# A nanobody against an Lrp/AsnC family transcriptional regulator

The target was an Lrp/AsnC family transcriptional regulator from Bacteroidota: MDIKIDEFDQKIMEILQRNARTTIKEIAGEVGMSSTPVFERIKKLEKHGYIDRYVALLNEAKLGYKMVAFVQISLTLHNLDEVNAFVDRITAFPEVMECYHTTGESDFLVKILVRDMDRFNEFILYKLSEIENLGHVRTQFALSTRKRTTEIGFK

The starting nanobody, numbered sequentially like the target: QVQLVESGGGLVQAGGSLRLSCAASGYTSGIFAMGWYRQAPGKERELVAGINMRDGTAYYADSVKGRFTISRDNAKNTVYLQMNSLKPEDTAVYYCAAFLLDGDRLAYWGQGTQVTVSS

Predicted starting complex, target first:
């Protein structure tokens, strides 16, 4: 028997991606197994790193985080030390939700989440101003979020 | 590109006043915010006051609230820092900065102007 990821492991991961609070009993019913093999498969998936971690996804808007900005950034200095220093500084800000080293004309794409324009102004004035290696920037504010998911589609 | 020219620094006795000016030229329509920063010898540069250039909202460091006022003249693309009740601790080089959300640099900096407050 193949001990790699099979169709049942895949189904279990599909269920957990949608709702990690789904009980072992509920998963077992949906995949057509008893609870013990489901528990053991989940333990295997966690042990081998197929399930990386469990987190709650918060409703940002209900918590008053209403402003999303995407910033494309080019550095003025591209040696390894300067790139690493930039990454260390930018990723340390709690307002920075995502940071990608990208291809193309820009070096990085950064997602910023703040409550409102006043908090964005403060982020620029107090925090982003500390980074001297910033060259070209292009900022886009999200007018709305139409889809945001962590779900991987297996097919 | 943006060029910033600071003026108004100098020597003043404690309790006195100074007014700093920062005139912006070049691609000024892209300026989102401007600010005054200061750096004393051996210390990191710190924000003193900032202003959003679109709505005029001002931001101040706790150490200067009630004593300093930032303002703008939209027609001249100039920001001012009125510094009242000056203390020796305010002694520093004061730098103007302009921030763009879409431009060749995030930030442009002036050359700095020395403010010295004698006791």
């Amino acid at each position: 028997m193949d001990i790699k990821i099979d169709e049942f492991d895949q189904k279990i991961m599909e269920i957990l991606q949608r709702n990690a609070r789904t009980t072992i009993k509920e998963i077992a019913g949906e995949v057509g197994m008893s609870s013990t093999p489901v528990f053991e498969r989940i333990k295997k998936l966690e042990k081998h790193g197929y399930i990386d971690r469990y987190v709650a996804l918060l409703n940002e808007a209900k918590l008053g985080y209403k402003m999303v900005a995407f910033v494309q950034i080019s550095l003025t200095l591209h040696n390894l030390d300067e790139v690493n220093a930039f990454v260390d500084r930018i990723t340390a800000f709690p307002e920075v939700m995502e940071c990608y080293h990208t291809t193309g004309e820009s070096d990085f794409l950064v997602k910023i989440l703040v409550r409102d324009m006043d908090r964005f102004n403060e982020f620029i004035l107090y925090k982003l101003s500390e980074i001297e290696n910033l060259g070209h920037v292009r900022t886009q504010f999200a007018l709305s979020t139409r889809k945001r998911t962590t779900e991987i589609g297996f097919k | 590109q943006v060029q910033l020219v600071e003026s108004g620094g100098g020597l003043v006795q404690a309790g006195g006043s100074l007014r700093l000016s920062c005139a912006a030229s070049g691609y000024t329509s892209g300026i989102f915010a401007m600010g005054w920063y200061r750096q004393a010898p051996g210390k990191e540069r710190e924000l003193v006051a900032g202003i959003n250039m679109r709505d005029g909202t001002a931001y101040y460091a706790d150490s200067v609230k009630g004593r300093f006022t930032i303002s703008r003249d939209n027609a001249k693309n100039t920001v001012y820092l009125q510094m009242n009740s000056l203390k020796p601790e305010d002694t520093a080089v004061y730098y103007c900065a302009a921030f763009l959300l879409d431009g060749d640099r995030l930030a442009y900096w002036g050359q700095g102007t020395q403010v010295t407050v004698s006791s």

All structures and binding changes described here are computational predictions, not experimental observations.

## CDR1 and CDR3 at the target's helix and strand

The first step was F32Y + L101M. The binder's F32, in CDR1, lay against target helix residues M117, F120 and N121. L101, in CDR3, touched the target's F120 and F141 and hydrogen-bonded through its backbone to T139. The predicted effect was strongly negative, so the starting design remained the incumbent, the best so far. Y32 traded N121 for I124, M101 lost F120, and binder L106 lost its backbone bond to target G135. A disturbed fit around F120 may have contributed, though neither edit was isolated.

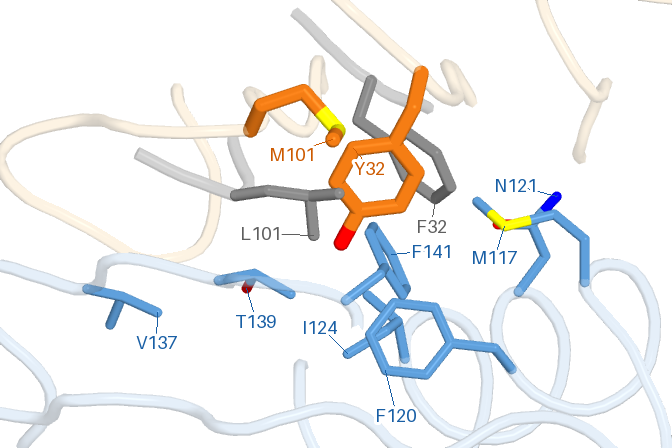
F32Y + L101M near target F120, I124 and F141, with old side chains gray, new ones orange and target residues blue. In every panel, a dashed line is a polar contact in that particular model; the text follows the consensus of the predictions, so the two can differ.

Next came G103Y, at a CDR3 glycine whose backbone hydrogen-bonded to target strand residues H136 and V137. It was predicted to diminish binding greatly and was dropped. The variant could not be placed reliably. Glycine needs little room and permits unusual backbone angles, and this pairing may have depended on either property.

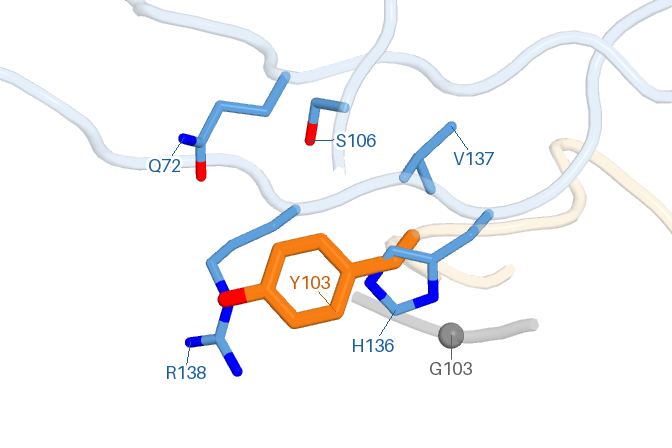
G103Y overlaid on the earlier pose, near target H136, V137 and R138.

F32L + R105P changed the ring beside target M117, F120 and N121, along with a CDR3 arginine that only grazed target G135, H136 and V137. The pair was predicted to be very harmful and was rejected. No dependable arrangement emerged. Leucine offers less surface than phenylalanine, and proline constrains the backbone, so either could have been responsible.

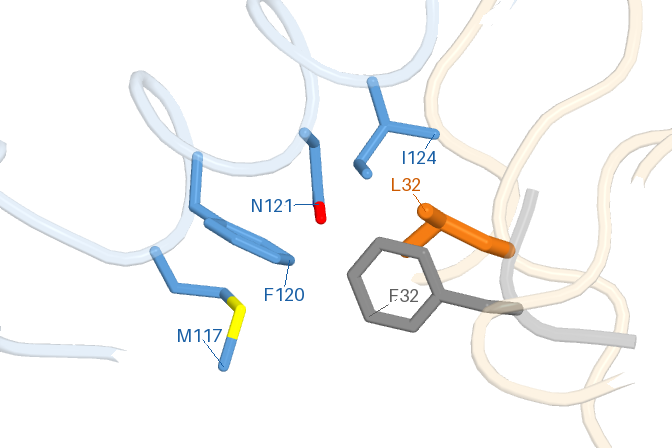
F32L beside target M117, F120, N121 and I124.

F32L + G103Y combined edits at the same helix contact and at the glycine bonded to target H136 and V137. The predicted effect was again strongly negative, with an uncertain placement, and the incumbent stood. Because G103Y had been so costly alone, this revealed little about L32.

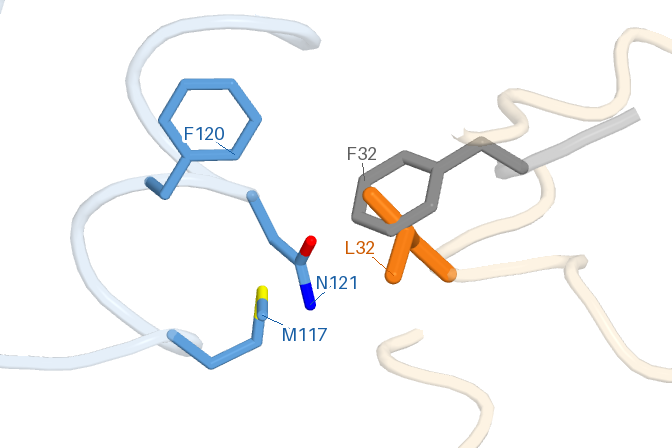
F32L with target M117, F120 and N121.

F32I + L101W altered two binder residues that both touched target F120. Predicted binding fell sharply, and neither edit was kept. Without a trustworthy structure, a gap left by isoleucine and crowding by tryptophan remained only possibilities.

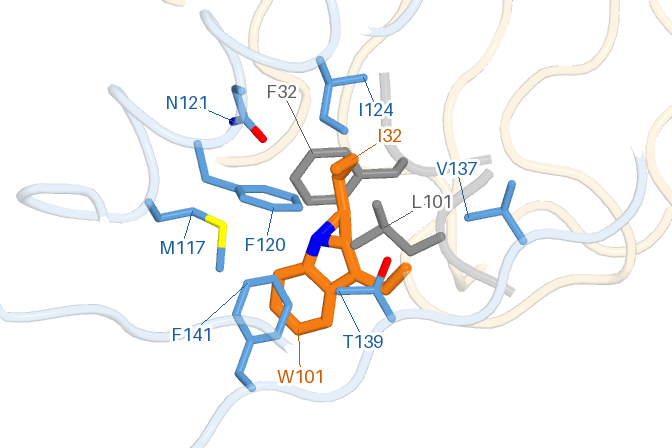
F32I + L101W near target F120, N121, T139 and F141.

In A33K + L101F, the CDR1 alanine had lightly brushed target L125, while the leucine had met F120 and F141. This step was predicted to be very harmful and was discarded. The complex was left unresolved. Lysine may have brought charge into a nonpolar patch, or the new ring may have fitted poorly.

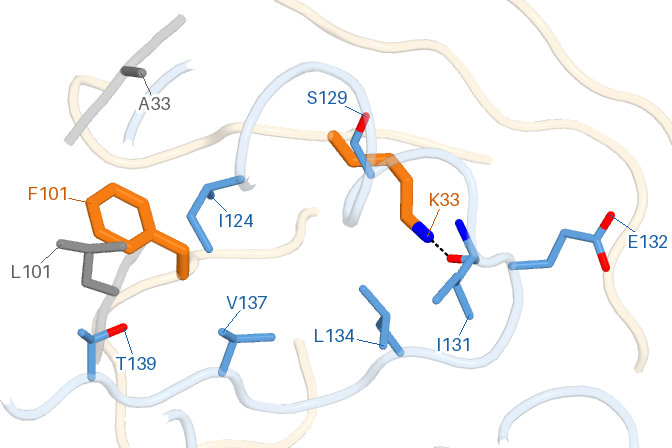
A33K + L101F with target I124, S129, V137 and T139.

## Along CDR3

D102G + R105F replaced an aspartate resting against target R138 and the arginine skimming G135 to V137. The predicted effect was large and negative, leaving the incumbent unchanged. No reliable binding geometry was found. Losing an acid near R138 or loosening the loop could have mattered, but so could the added ring.

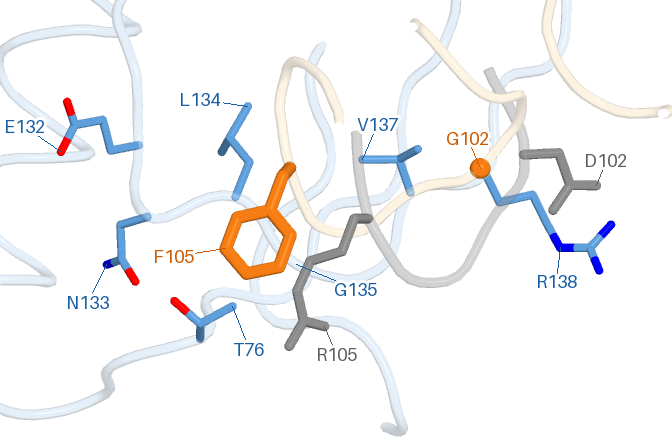
D102G + R105F overlaid on the earlier pose, near target G135, V137 and R138.

L101F + L106S edited the leucine beside target F120 and F141 and another that contacted L128, L134 and V137 while pairing with the backbone of G135. Together they were predicted to diminish binding severely and were set aside. The placement was doubtful, though a small, polar serine would plausibly have left that hydrophobic cluster poorly covered.

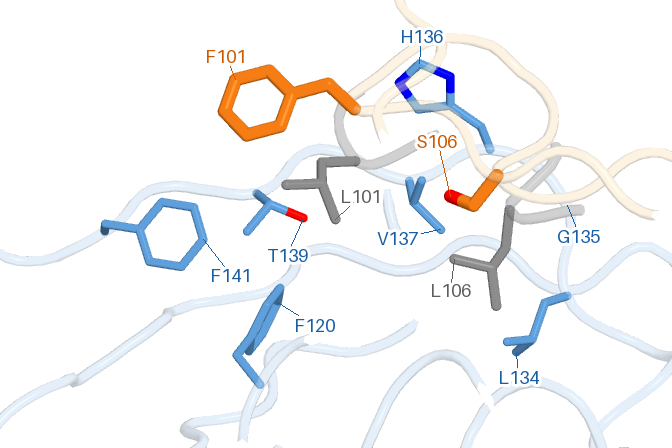
L101F + L106S overlaid on the earlier pose, near target F120, L134, V137 and F141.

## CDR2 and CDR3 across the helix

G50A + Y59R changed CDR2. G50 had scarcely reached target L125, whereas Y59 hydrogen-bonded to D118 and N121 and lay against N121, E122 and L125. The pair was predicted to be very harmful and was not retained. A50 now contacted L125, and R59 formed salt bridges with D118 and E122 but approached the like-charged target R119. Binder F32 also lost M117 and F120. The salt bridges apparently could not offset the lost tyrosine contacts, the added bulk at position 50, or both.

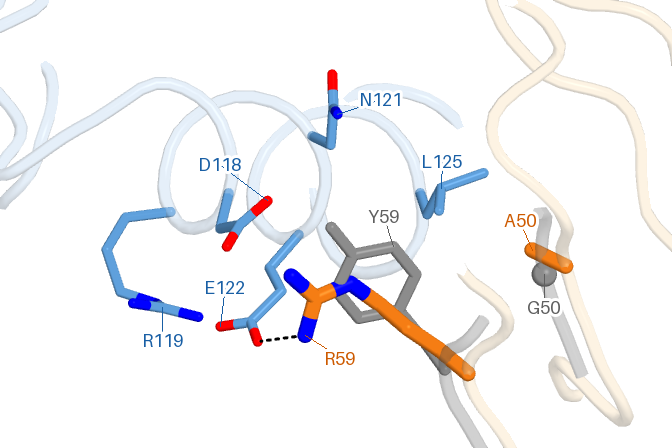
G50A + Y59R beside target D118, R119, E122 and L125.

F99L + L101F swapped the CDR3 side chains that met target I124, L125 and S129 on one hand and F120 and F141 on the other. The predicted effect was strongly negative, and the incumbent stayed. With no credible complex to inspect, the cause was unclear, but keeping both positions hydrophobic was evidently insufficient.

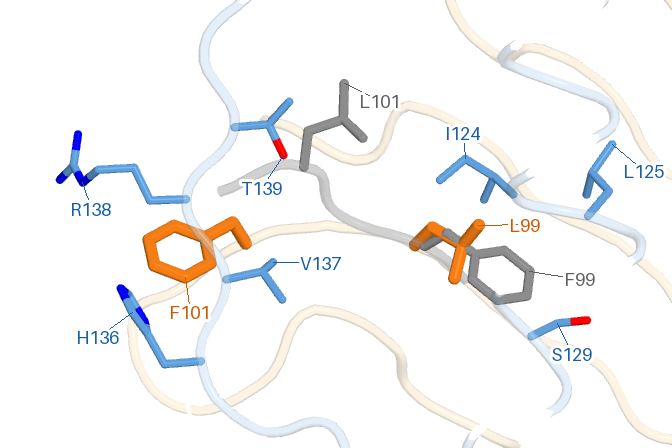
F99L + L101F overlaid on the earlier pose, near target I124, L125 and T139.

N52S + T57R replaced a CDR2 asparagine hydrogen-bonded to target N121 and a threonine at the fringe of D118. This step was predicted to boost binding, and the variant became the incumbent. S52 retained only faint contact with N121, while R57 reached D118 and formed a salt bridge. That charge pairing, made with Y59 still in place, was a likely source of the gain, although the edits were not separated.

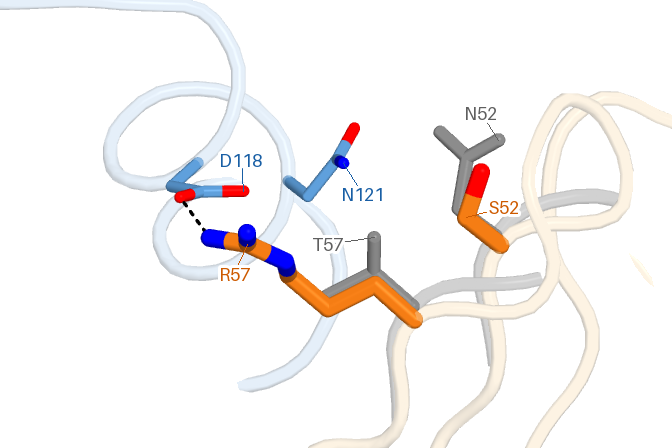
N52S + T57R beside target D118 and N121.

S52Y + F99Y enlarged the serine near target N121 and added a hydroxyl to the ring against I124, L125 and S129. The pair was predicted to be very harmful and was dropped. No convincing pose resulted. Crowding at position 52 or a buried hydroxyl at position 99 might explain it.

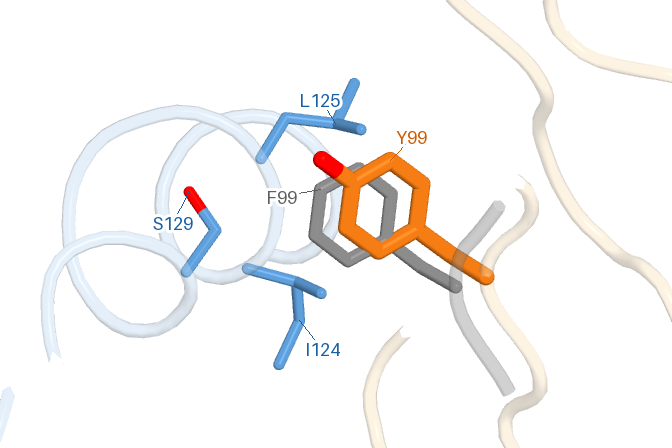
F99Y beside target I124, L125 and S129.

F99L + D102Q changed that same ring and the aspartate that, in this incumbent, formed a salt bridge with target R138. Predicted binding diminished greatly, so both edits were rejected. The structure was too uncertain to distinguish lost helix coverage from lost charge pairing.

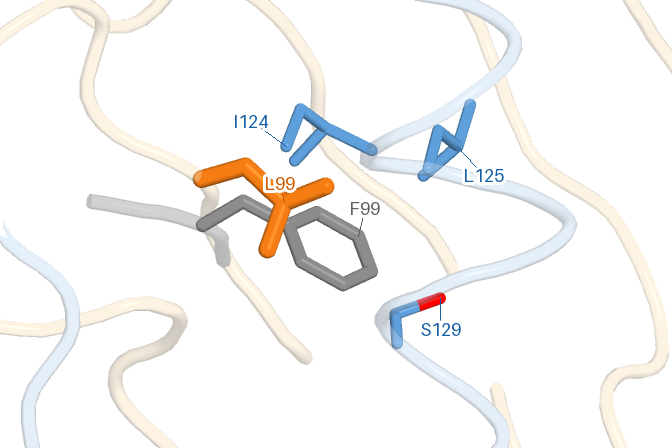
F99L near target I124, L125 and S129.

## The surface around target L125

A33L enlarged the CDR1 alanine that had just brushed target L125. The predicted effect was positive, and the edit joined the incumbent. L33 contacted N121, I124 and L125, although binder F32 lost target M117 and binder Y37 lost target S129. Leucine probably filled spare room over the helix, where its uncharged side chain suited the surface better than the earlier lysine would have.

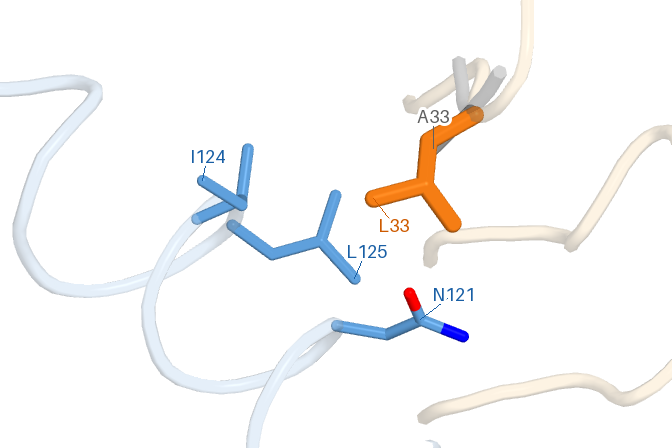
A33L beside target N121, I124 and L125.

G50F enlarged the CDR2 glycine that also just brushed target L125. It was predicted to be harmful and was not kept. F50 reached L125 and some polar contacts appeared elsewhere, but binder F32, L33 and Y59 lost their respective contacts with target F120, I124 and E122. The ring may have wedged its neighbors away from the helix.

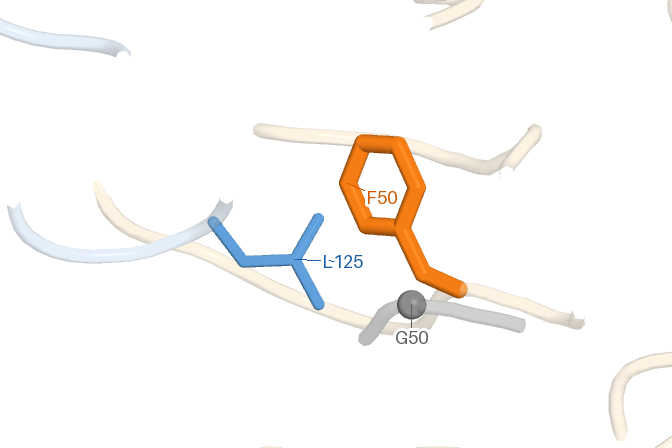
G50F beside target L125.

## CDR3 at the strand edge

L100F + L106F changed a leucine marginally touching target V137 and the one set against L128, L134 and V137. The pair was predicted to be helpful and was carried forward. F100 remained peripheral, while F106 kept the leucine's contacts, including the G135 backbone bond, and added I124. Binder D102 shifted from target R138 to a hydrogen bond with the backbone of T139. Fuller packing by F106 was a plausible explanation, but that edit was never tried alone.

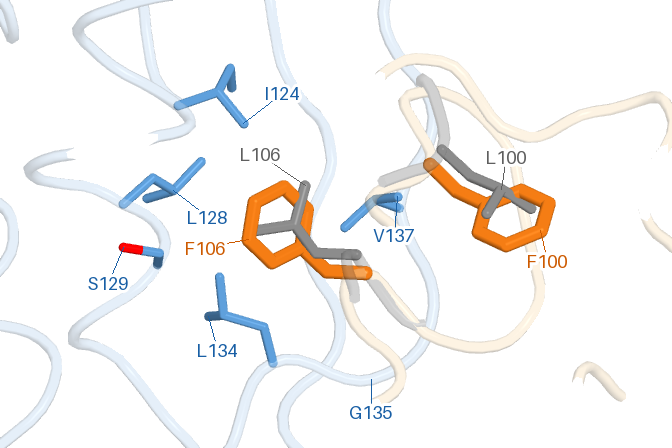
L100F + L106F near target I124, L128, L134 and V137.

D104A shortened a residue that paired with target H136 backbone to backbone. It was predicted to be harmless, with no clear gain, so the incumbent stayed. A104 kept the same bond, suggesting that the acidic side chain contributed little.

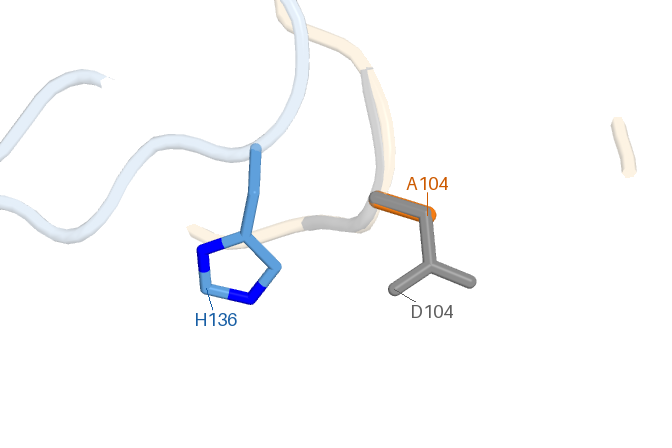
D104A beside target H136.

## What the target wants

The best design carried A33L + N52S + T57R + L100F + L106F. Its interface was modelled with confidence, and it was predicted to bind far better than the start: QVQLVESGGGLVQAGGSLRLSCAASGYTSGIFLMGWYRQAPGKERELVAGISMRDGRAYYADSVKGRFTISRDNAKNTVYLQMNSLKPEDTAVYYCAAFFLDGDRFAYWGQGTQVTVSS

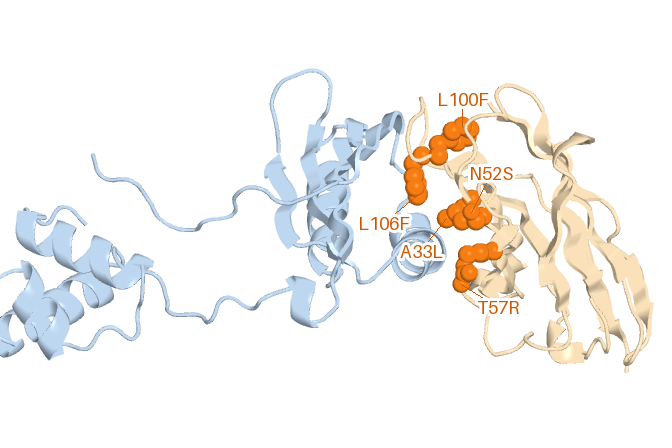
The final complex, with the target pale blue, the binder pale orange and side chains that differ from the start as orange spheres.

The predictions favored well-fitted hydrophobic cover over target F120, I124, L125, L128, L134, V137 and F141. On the binder, that meant rings at F32, F99 and F106 and leucines at positions 33 and 101, supported by framework Y37 and L47 near target L125. Only L33 among these was tested alone, so the other preferences are less certain.

At the helix's polar edge, the favored arrangement paired binder R57 with target D118, kept Y59 hydrogen-bonded to D118 and N121, and had a small serine at position 52. Along the strand, binder residues 101, 103, 104 and 106 bonded through their backbones to target T139, V137, H136 and G135. Position 104 accepted alanine, while every variant lacking G103 fared badly.

The predictions argued against bulky rings at binder positions 50 and 103 and, less directly, against charge at 33, proline at 105, a small polar residue at 106, or replacing F32, Y59, F99, L101 or D102. Added bulk appeared useful where it filled spare room and left the CDR3 backbone paired with the strand.